# Reading an antibody interface on a RelE/ParE family toxin

An arginine on a helix stands out at this site, offering both a positive charge and a long side chain to pack against. It belongs to the target, a bacterial RelE/ParE family toxin of a type II toxin-antitoxin system. Nothing here is measured in a lab: the structures are computed, and each effect is judged from the predicted interface.

Target: MPQIIISAKATRDLKNIREYLLQFNAEAAQKAAVTIIEATNQILTHPMIGKPLEDVPEYREIVRPFGSGSYTIRYRVNFDKIIILGIKHSKEKALYTL

Starting antibody Fv: VH: QVQLVESGPALVKPTQTLTLTCSFSGFSESVDDYEISWIRQPPGKALEWLALIYPQNDKEYSSSLKTRLTISKDTSKSQVVLTMTNMDPVDTATYYCARDDEEYDNWAVGFDLWGRGTLVTVSS VL: QPVLTQPPSASGTPGQRVTISCSGSSSFTGFGRGSWYQQVPGTAPKLLIYGSNNRPSGVPDRFSGSKSATSASLAISGLQSEDEADYYCAALDTSVEDDWVFGGGTKLTVL

Predicted complex (target, then binder):
Amino acid sequence: MPQIIISAKATRDLKNIREYLLQFNAEAAQKAAVTIIEATNQILTHPMIGKPLEDVPEYREIVRPFGSGSYTIRYRVNFDKIIILGIKHSKEKALYTL
Amino acid sequence: QVQLVESGPALVKPTQTLTLTCSFSGFSESVDDYEISWIRQPPGKALEWLALIYPQNDKEYSSSLKTRLTISKDTSKSQVVLTMTNMDPVDTATYYCARDDEEYDNWAVGFDLWGRGTLVTVSS
Amino acid sequence: QPVLTQPPSASGTPGQRVTISCSGSSSFTGFGRGSWYQQVPGTAPKLLIYGSNNRPSGVPDRFSGSKSATSASLAISGLQSEDEADYYCAALDTSVEDDWVFGGGTKLTVL
């Protein structure tokens, strides 16, 4: 089984996503967490499932619909390690650029 | 204001074990929010990366030194600790701790905050 | 282990543009994690460039970077006397394990 490592950036992204959605309702925050967990499980099962980034092909992205947009999970694979590099929603870009 | 401060012995004898501590100044920041590395520099020589610890306690070690290194953290003390066994005069260096933070939109990282360093001399 | 090669020295006169190269061995997997550090003698290194061409707050825009698959370059335009320092490139090597690797350093002299 590959090892999942959550980067500091991804850790902050998860906190920010949860805090943002709790402003609207707890059910949305819970559903986002489920969506992200299911996406990471797909990466565990099929590490090469994500699309390689054009200029950094070691980085991959998987996109999953959520609400009126989507979550993008960026990760890399090094042998038996999967490093989750970040998570962002298509409509929260400004929260993650600072 | 966040600062990193290295502490440990200035002098170590060959074969002894070195223990260095990296402390966050002010205690307003959590060591669990950052990736922390140890990096050393022998006098007049290049920088050499030693080890990294992730927020959830995953660790990476320099391939050439991994059998001699242990990195750990104590979140309650806001500290990261490096242990290096079997010290030798060639290990004389300034030892830095550094934070790897700020994945801007490019998802790129660098060591954006460094301690002032602590000189460790290995001599009999 | 992969090595990042830099010229040991570089020089220029005030106002000129200087470039410092950094090249990896046969496989350099710095993939957007390439970074450059300035070190004034007696001080800790300071991040100048990350992700090939991003500058932290407070770094002048006369510092710029570029990369290819196996190399990176730091450019300093409008050279100033305070730019006299050692410069290091760094990248993450993923060919065996995740190792951060620094170049050998370049001593920049401002004439």

HC and LC mark the antibody's heavy and light chains, each numbered sequentially. Every step is built on and compared with the template, the best design so far.

At the start, HC Asp101 forms a salt bridge with target Arg12, HC Glu60 with target Lys81, and LC Asp98 with target Arg76. HC Tyr54 and HC Asp58 rest against target Ile5.

## Step 1: HC D105N

Q: What does removing this charge from CDR-H3 do?

A: Predicted binding is essentially unchanged. HC Asp105 only grazes target Arg74, and asparagine grazes Arg74 and Lys88, so the charge seems to contribute little here. New contacts elsewhere, including a salt bridge from HC Glu102 to target Arg76, bring no net gain. The template stays.

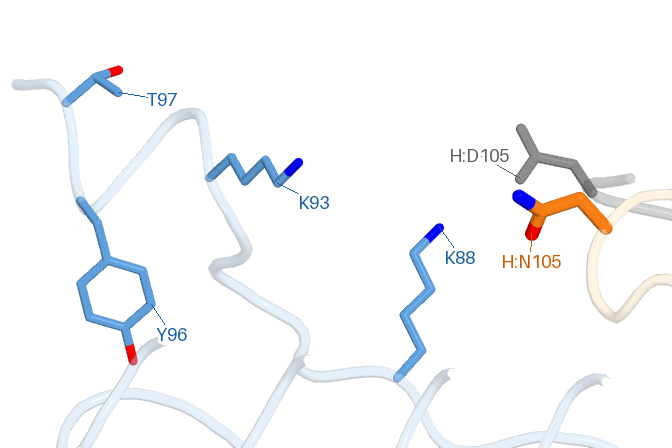
HC D105N near target Lys88, Lys93, Tyr96 and Thr97, with the old side chain gray, the new one orange and target residues blue. Each close-up shows one of several predicted models, with close polar atoms joined by dashes; a bond that most other predictions lack is treated as absent in the text.

## Step 2: LC G32H/S95G

Q: What follows when CDR-L1 gains a ring and CDR-L3 loses a side chain?

A: The pair is predicted to be neutral and is not kept. Histidine packs against target Val56, which glycine only brushed. LC position 95 stays peripheral, trading a faint contact with target Phe79 for one with Asn78.

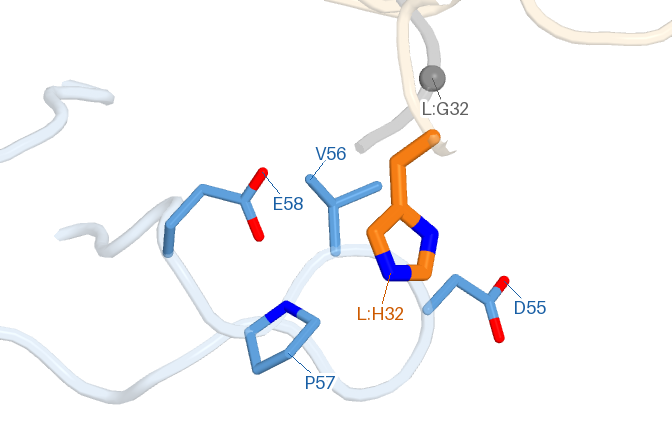
LC G32H beside target Asp55, Val56, Pro57 and Glu58, with the old binder overlaid on the new pose.

## Step 3: HC D105E

Q: How does a longer acid fare in CDR-H3?

A: Predicted affinity holds about level, and the template remains. Glutamate merely skims target Lys88 and Thr97. As with asparagine, the side chain seems too loosely engaged to matter.

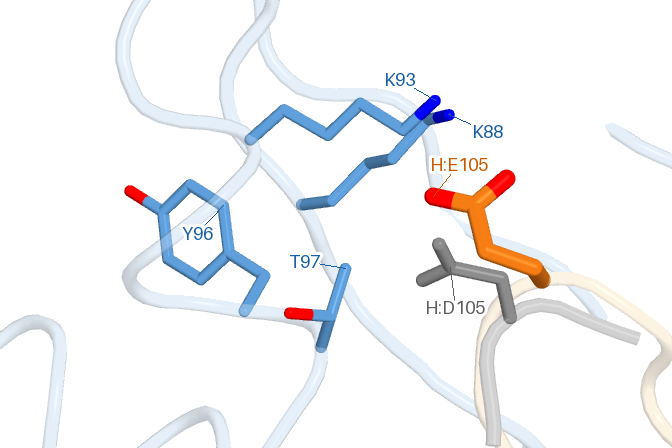
HC D105E near target Lys88, Lys93, Tyr96 and Thr97.

## Step 4: HC Y104R with LC T94V

Q: What happens with arginine in CDR-H3 and valine in CDR-L3?

A: Predicted affinity decreases sharply, and both are discarded. The complex can no longer be modelled reliably. HC Tyr104 had no stable contact, and LC Thr94 only brushed target Arg76, Asn78 and Phe79. Adding positive charge near a basic surface or losing the threonine hydroxyl could be responsible, but the two are not separated.

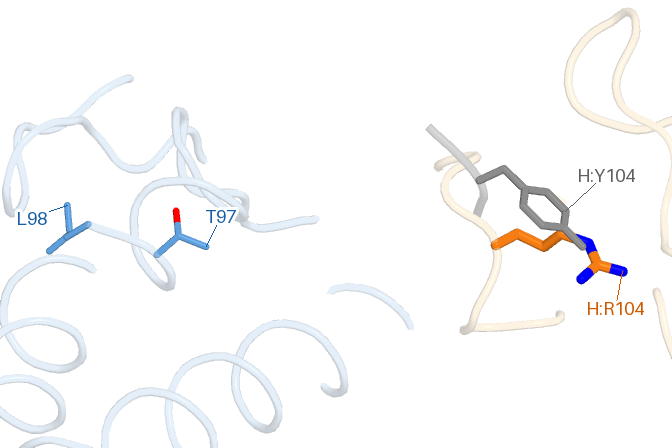
HC Y104R with target Thr97 and Leu98.

## Step 5: LC R33F/E97F

Q: What if phenylalanines replace charged residues in CDR-L1 and CDR-L3?

A: The design is predicted to bind more weakly and is dropped. LC Arg33 packed against target Tyr59, despite lying near the like charge of target Arg76, whereas LC Phe33 finds no lasting partner. LC position 97 stays marginal, near target Asn78. The lost packing may outweigh any relief from repulsion.

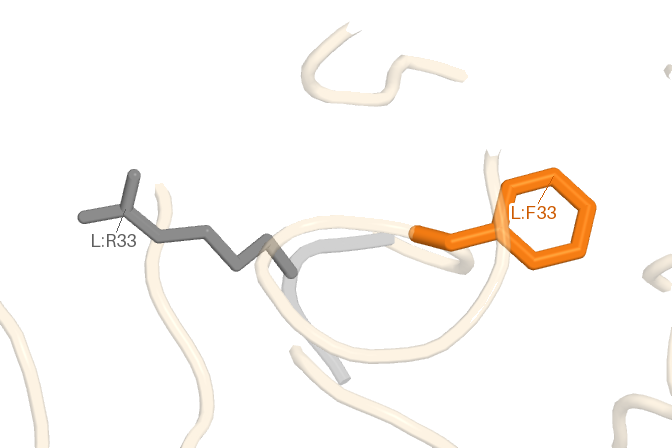
LC R33F, with the old binder overlaid on the new pose and no target residue near enough to draw.

## Step 6: LC F31W

Q: What does a larger aromatic ring do in CDR-L1?

A: The substitution is predicted to be neutral, so the template stands. Phenylalanine just reaches target Glu58, and tryptophan makes no consistent contact, leaving its extra surface apparently unused. Nearby, LC Thr94 gains packing against target Asn78.

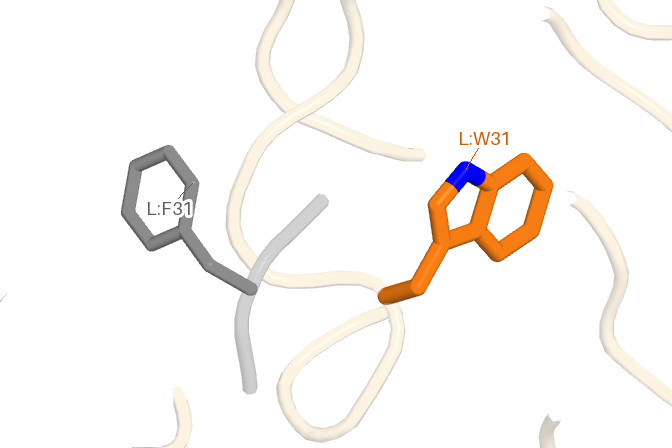
LC F31W, with the old binder overlaid on the new pose and no target residue within drawing range.

## Step 7: HC Y54F/D58L

Q: How does a more hydrophobic CDR-H2 fare?

A: It makes a far poorer predicted binder and is rejected. No dependable pose emerges. HC Tyr54 lay against target Ile5 and Ser7, while HC Asp58 packed against Ile5 and hydrogen-bonded to target Gln3. Leucine's side chain cannot make that bond, a plausible cause, though the missing tyrosine hydroxyl may also matter.

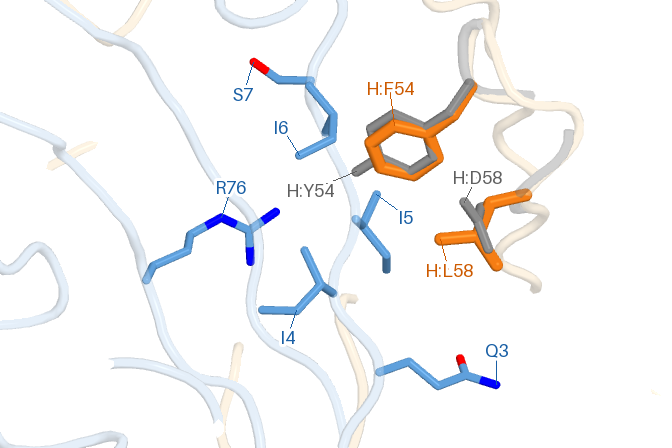
HC Y54F/D58L with target Gln3, Ile4, Ile5, Ile6, Ser7 and Arg76.

## Step 8: HC D33F

Q: What comes of exchanging an acid for a ring in CDR-H1?

A: Predicted affinity increases, and this becomes the template. HC Asp33 made a backbone hydrogen bond with target Arg12; phenylalanine instead packs against Thr11 and Lys15 on that helix. The threonine methyl and lysine's hydrocarbon stem probably suit a flat, nonpolar ring. HC Glu29 also gains a salt bridge to target Lys15, and HC Pro55 now meets target Thr11.

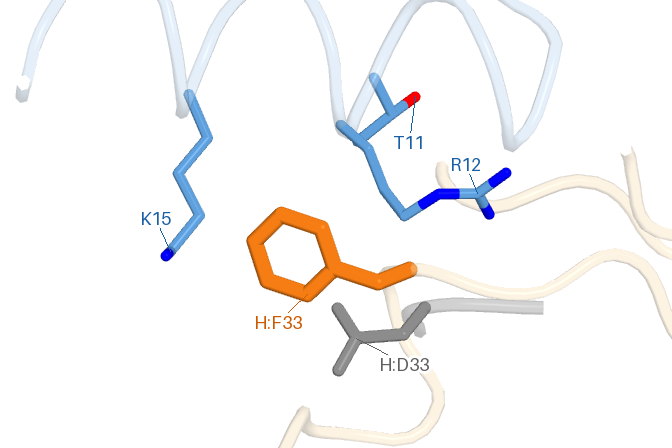
HC D33F beside target Thr11, Arg12 and Lys15.

## Step 9: LC T29D/L92Q

Q: What is the effect of an acid in CDR-L1 and an amide in CDR-L3?

A: Predicted binding is reduced, and neither is carried forward. LC Thr29 lightly touched target Glu58, but aspartate presses against it, bringing two negative charges together. LC position 92 grazes target Arg76 either way. Repulsion is the likelier explanation, although it is not tested alone.

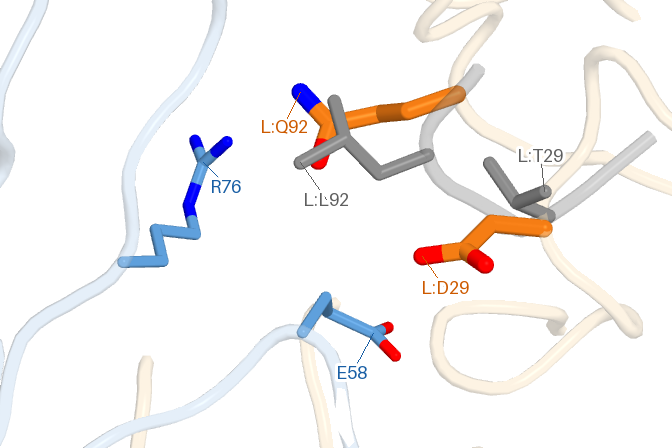
LC T29D/L92Q with target Glu58 and Arg76.

## Step 10: HC Q56D

Q: What if a CDR-H2 glutamine becomes aspartate?

A: The substitution is predicted to be deleterious, and the template is retained. HC Gln56 packed against target Ile6. In a different pose, aspartate forms a salt bridge with target Lys9 and contacts Arg74, Leu85 and Gly86, but sits near the like charge of target Asp13. The new bridge apparently fails to make up for the rearrangement.

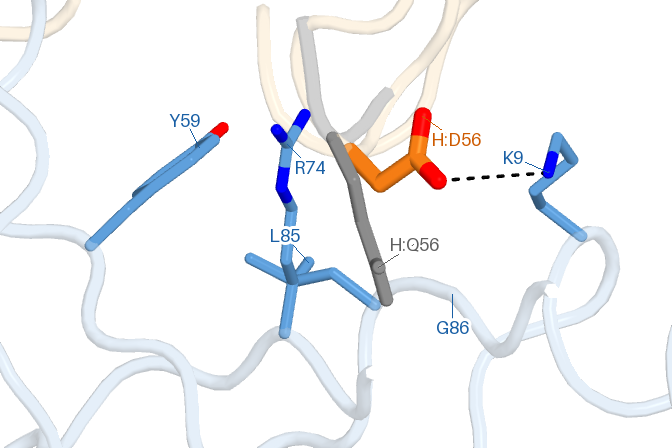
HC Q56D with target Lys9, Tyr59, Arg74, Leu85 and Gly86, the old binder overlaid on the new pose.

## Step 11: HC W107V with LC G32R

Q: What results from shrinking a CDR-H3 residue while enlarging one in CDR-L1?

A: The design is predicted to bind more tightly and becomes the template. Valine keeps tryptophan's packing against target Val56 and Tyr59 and its backbone hydrogen bond to Tyr59, giving up target Arg74. LC Arg32 packs against target Pro57 and Glu58, where glycine made only faint contact with the loop. Arginine's reach and charge may suit this acidic loop, but either substitution could account for the gain.

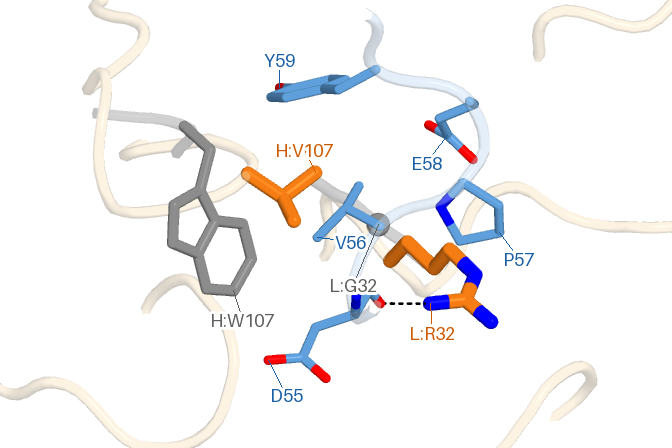
HC W107V and LC G32R with target Asp55, Val56, Pro57, Glu58 and Tyr59, the old binder overlaid on the new pose.

## Step 12: HC P55V with LC T94V

Q: How do valines fare in CDR-H2 and CDR-L3?

A: Predicted binding is greatly reduced, and both are set aside. No trustworthy pose remains. HC Pro55 nestled against target Ser7, Ala8 and Thr11, and its ring may brace the loop. LC Thr94 packed against target Asn78. LC T94V also appears in step 4, which makes it suspect without proving it responsible.

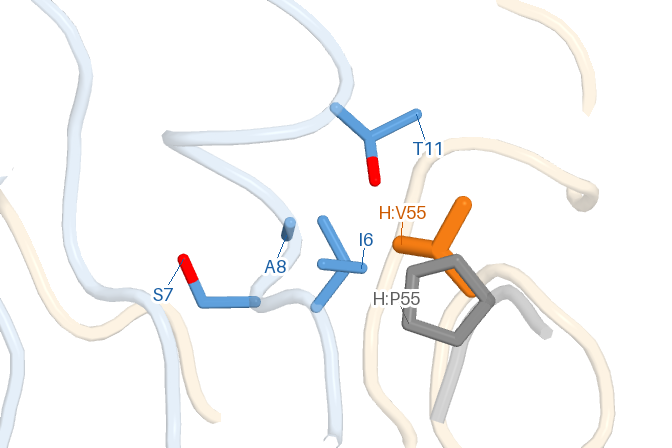
HC P55V beside target Ile6, Ser7, Ala8 and Thr11.

## Step 13: LC L92F/S95A

Q: What do phenylalanine and alanine do in CDR-L3?

A: They give a poorer predicted binder and are not adopted. LC positions 92 and 95 still just brush target Arg76 and Phe79, respectively. HC Glu60 loses its packing against target Lys81, but the local contacts offer no clear explanation.

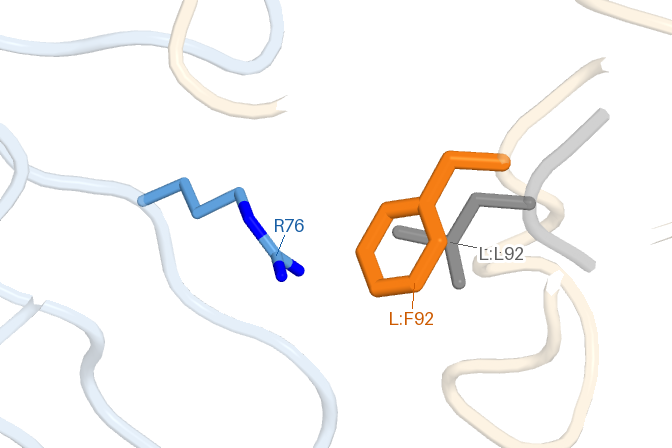
LC L92F near target Arg76.

## Step 14: HC F33Y/Y104F

Q: What happens when CDR-H1 gains a hydroxyl and CDR-H3 loses one?

A: Predicted binding is about the same, so the template stays. HC Tyr33 keeps target Thr11 and Lys15 and adds Arg12. HC Tyr104 by now packs against target Arg74, Gly86 and Lys88, with a backbone hydrogen bond to Arg74; phenylalanine preserves these and adds Thr72 and Ile87. The rings seem to matter more than the hydroxyls, unless opposing effects cancel.

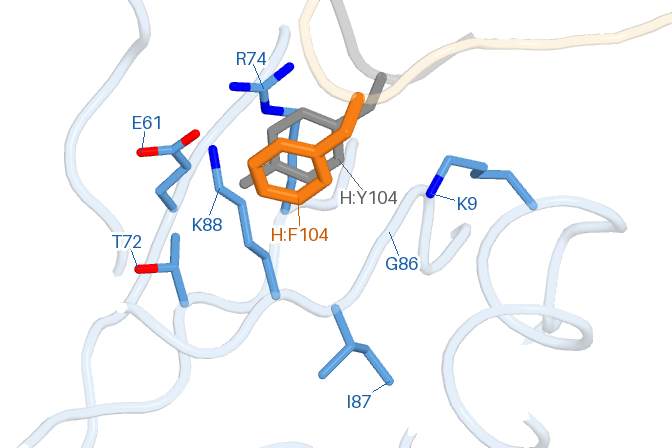
HC Y104F among target Thr72, Arg74, Gly86, Ile87 and Lys88.

## Step 15: HC E60D/N106D

Q: What is the effect of aspartates at the end of CDR-H2 and in CDR-H3?

A: The pair is predicted to be beneficial and is carried forward. The shorter HC Asp60 keeps the salt bridge to target Lys81 without packing against it, and LC Asp98 now pairs with that lysine too. HC Asn106 grazed target Tyr59, while aspartate has no regular partner. Better charge matching may explain the gain, though neither substitution is isolated.

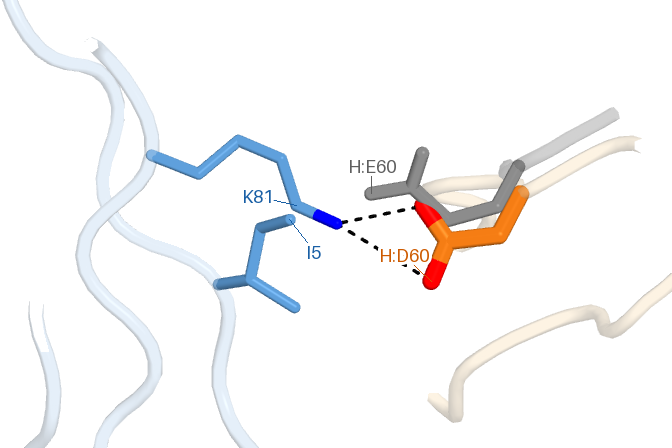
HC E60D near target Ile5 and Lys81.

## The final design

The best design comes from step 15 and combines HC D33F/E60D/N106D/W107V with LC G32R. It is a far better predicted binder than the start, with a confidently modelled interface.

Final sequence: VH: QVQLVESGPALVKPTQTLTLTCSFSGFSESVDFYEISWIRQPPGKALEWLALIYPQNDKDYSSSLKTRLTISKDTSKSQVVLTMTNMDPVDTATYYCARDDEEYDDVAVGFDLWGRGTLVTVSS VL: QPVLTQPPSASGTPGQRVTISCSGSSSFTGFRRGSWYQQVPGTAPKLLIYGSNNRPSGVPDRFSGSKSATSASLAISGLQSEDEADYYCAALDTSVEDDWVFGGGTKLTVL

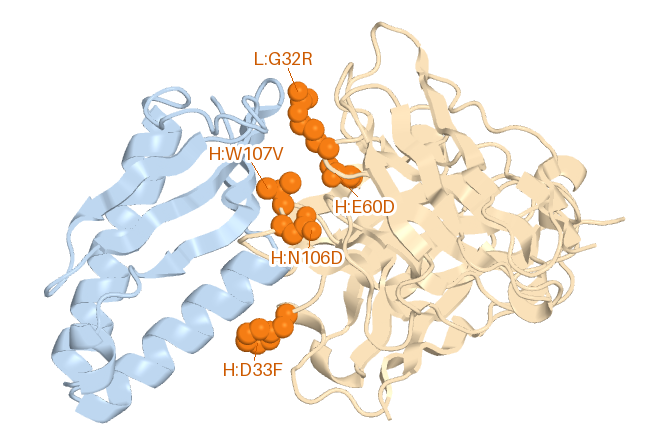
The final complex, with the target pale blue, the binder pale orange and side chains that differ from the start as orange spheres.

## What this target wants

The predictions favor acids facing the target's basic residues: HC Asp101 at Arg12, HC Glu29 at Lys15, HC Asp105 at Lys88, HC Asp60 at Lys81, and LC Asp98 at Arg76 and Lys81.

They favor aromatic rings at HC position 33, against target Thr11 and Lys15, and HC position 104, against target Arg74 and Gly86 through Lys88. Valine suffices at HC position 107 beside target Tyr59, together with LC Arg32 at the target's acidic loop.

They also favor keeping HC Tyr54, Pro55, Gln56 and Asp58 along the target's first strand and helix, plus LC Arg33 and Thr94, although only Gln56 among these is changed alone. The designs to avoid put an acid beside target Glu58, strip polar groups from CDR-H2, or add bulk that finds nothing to pack against.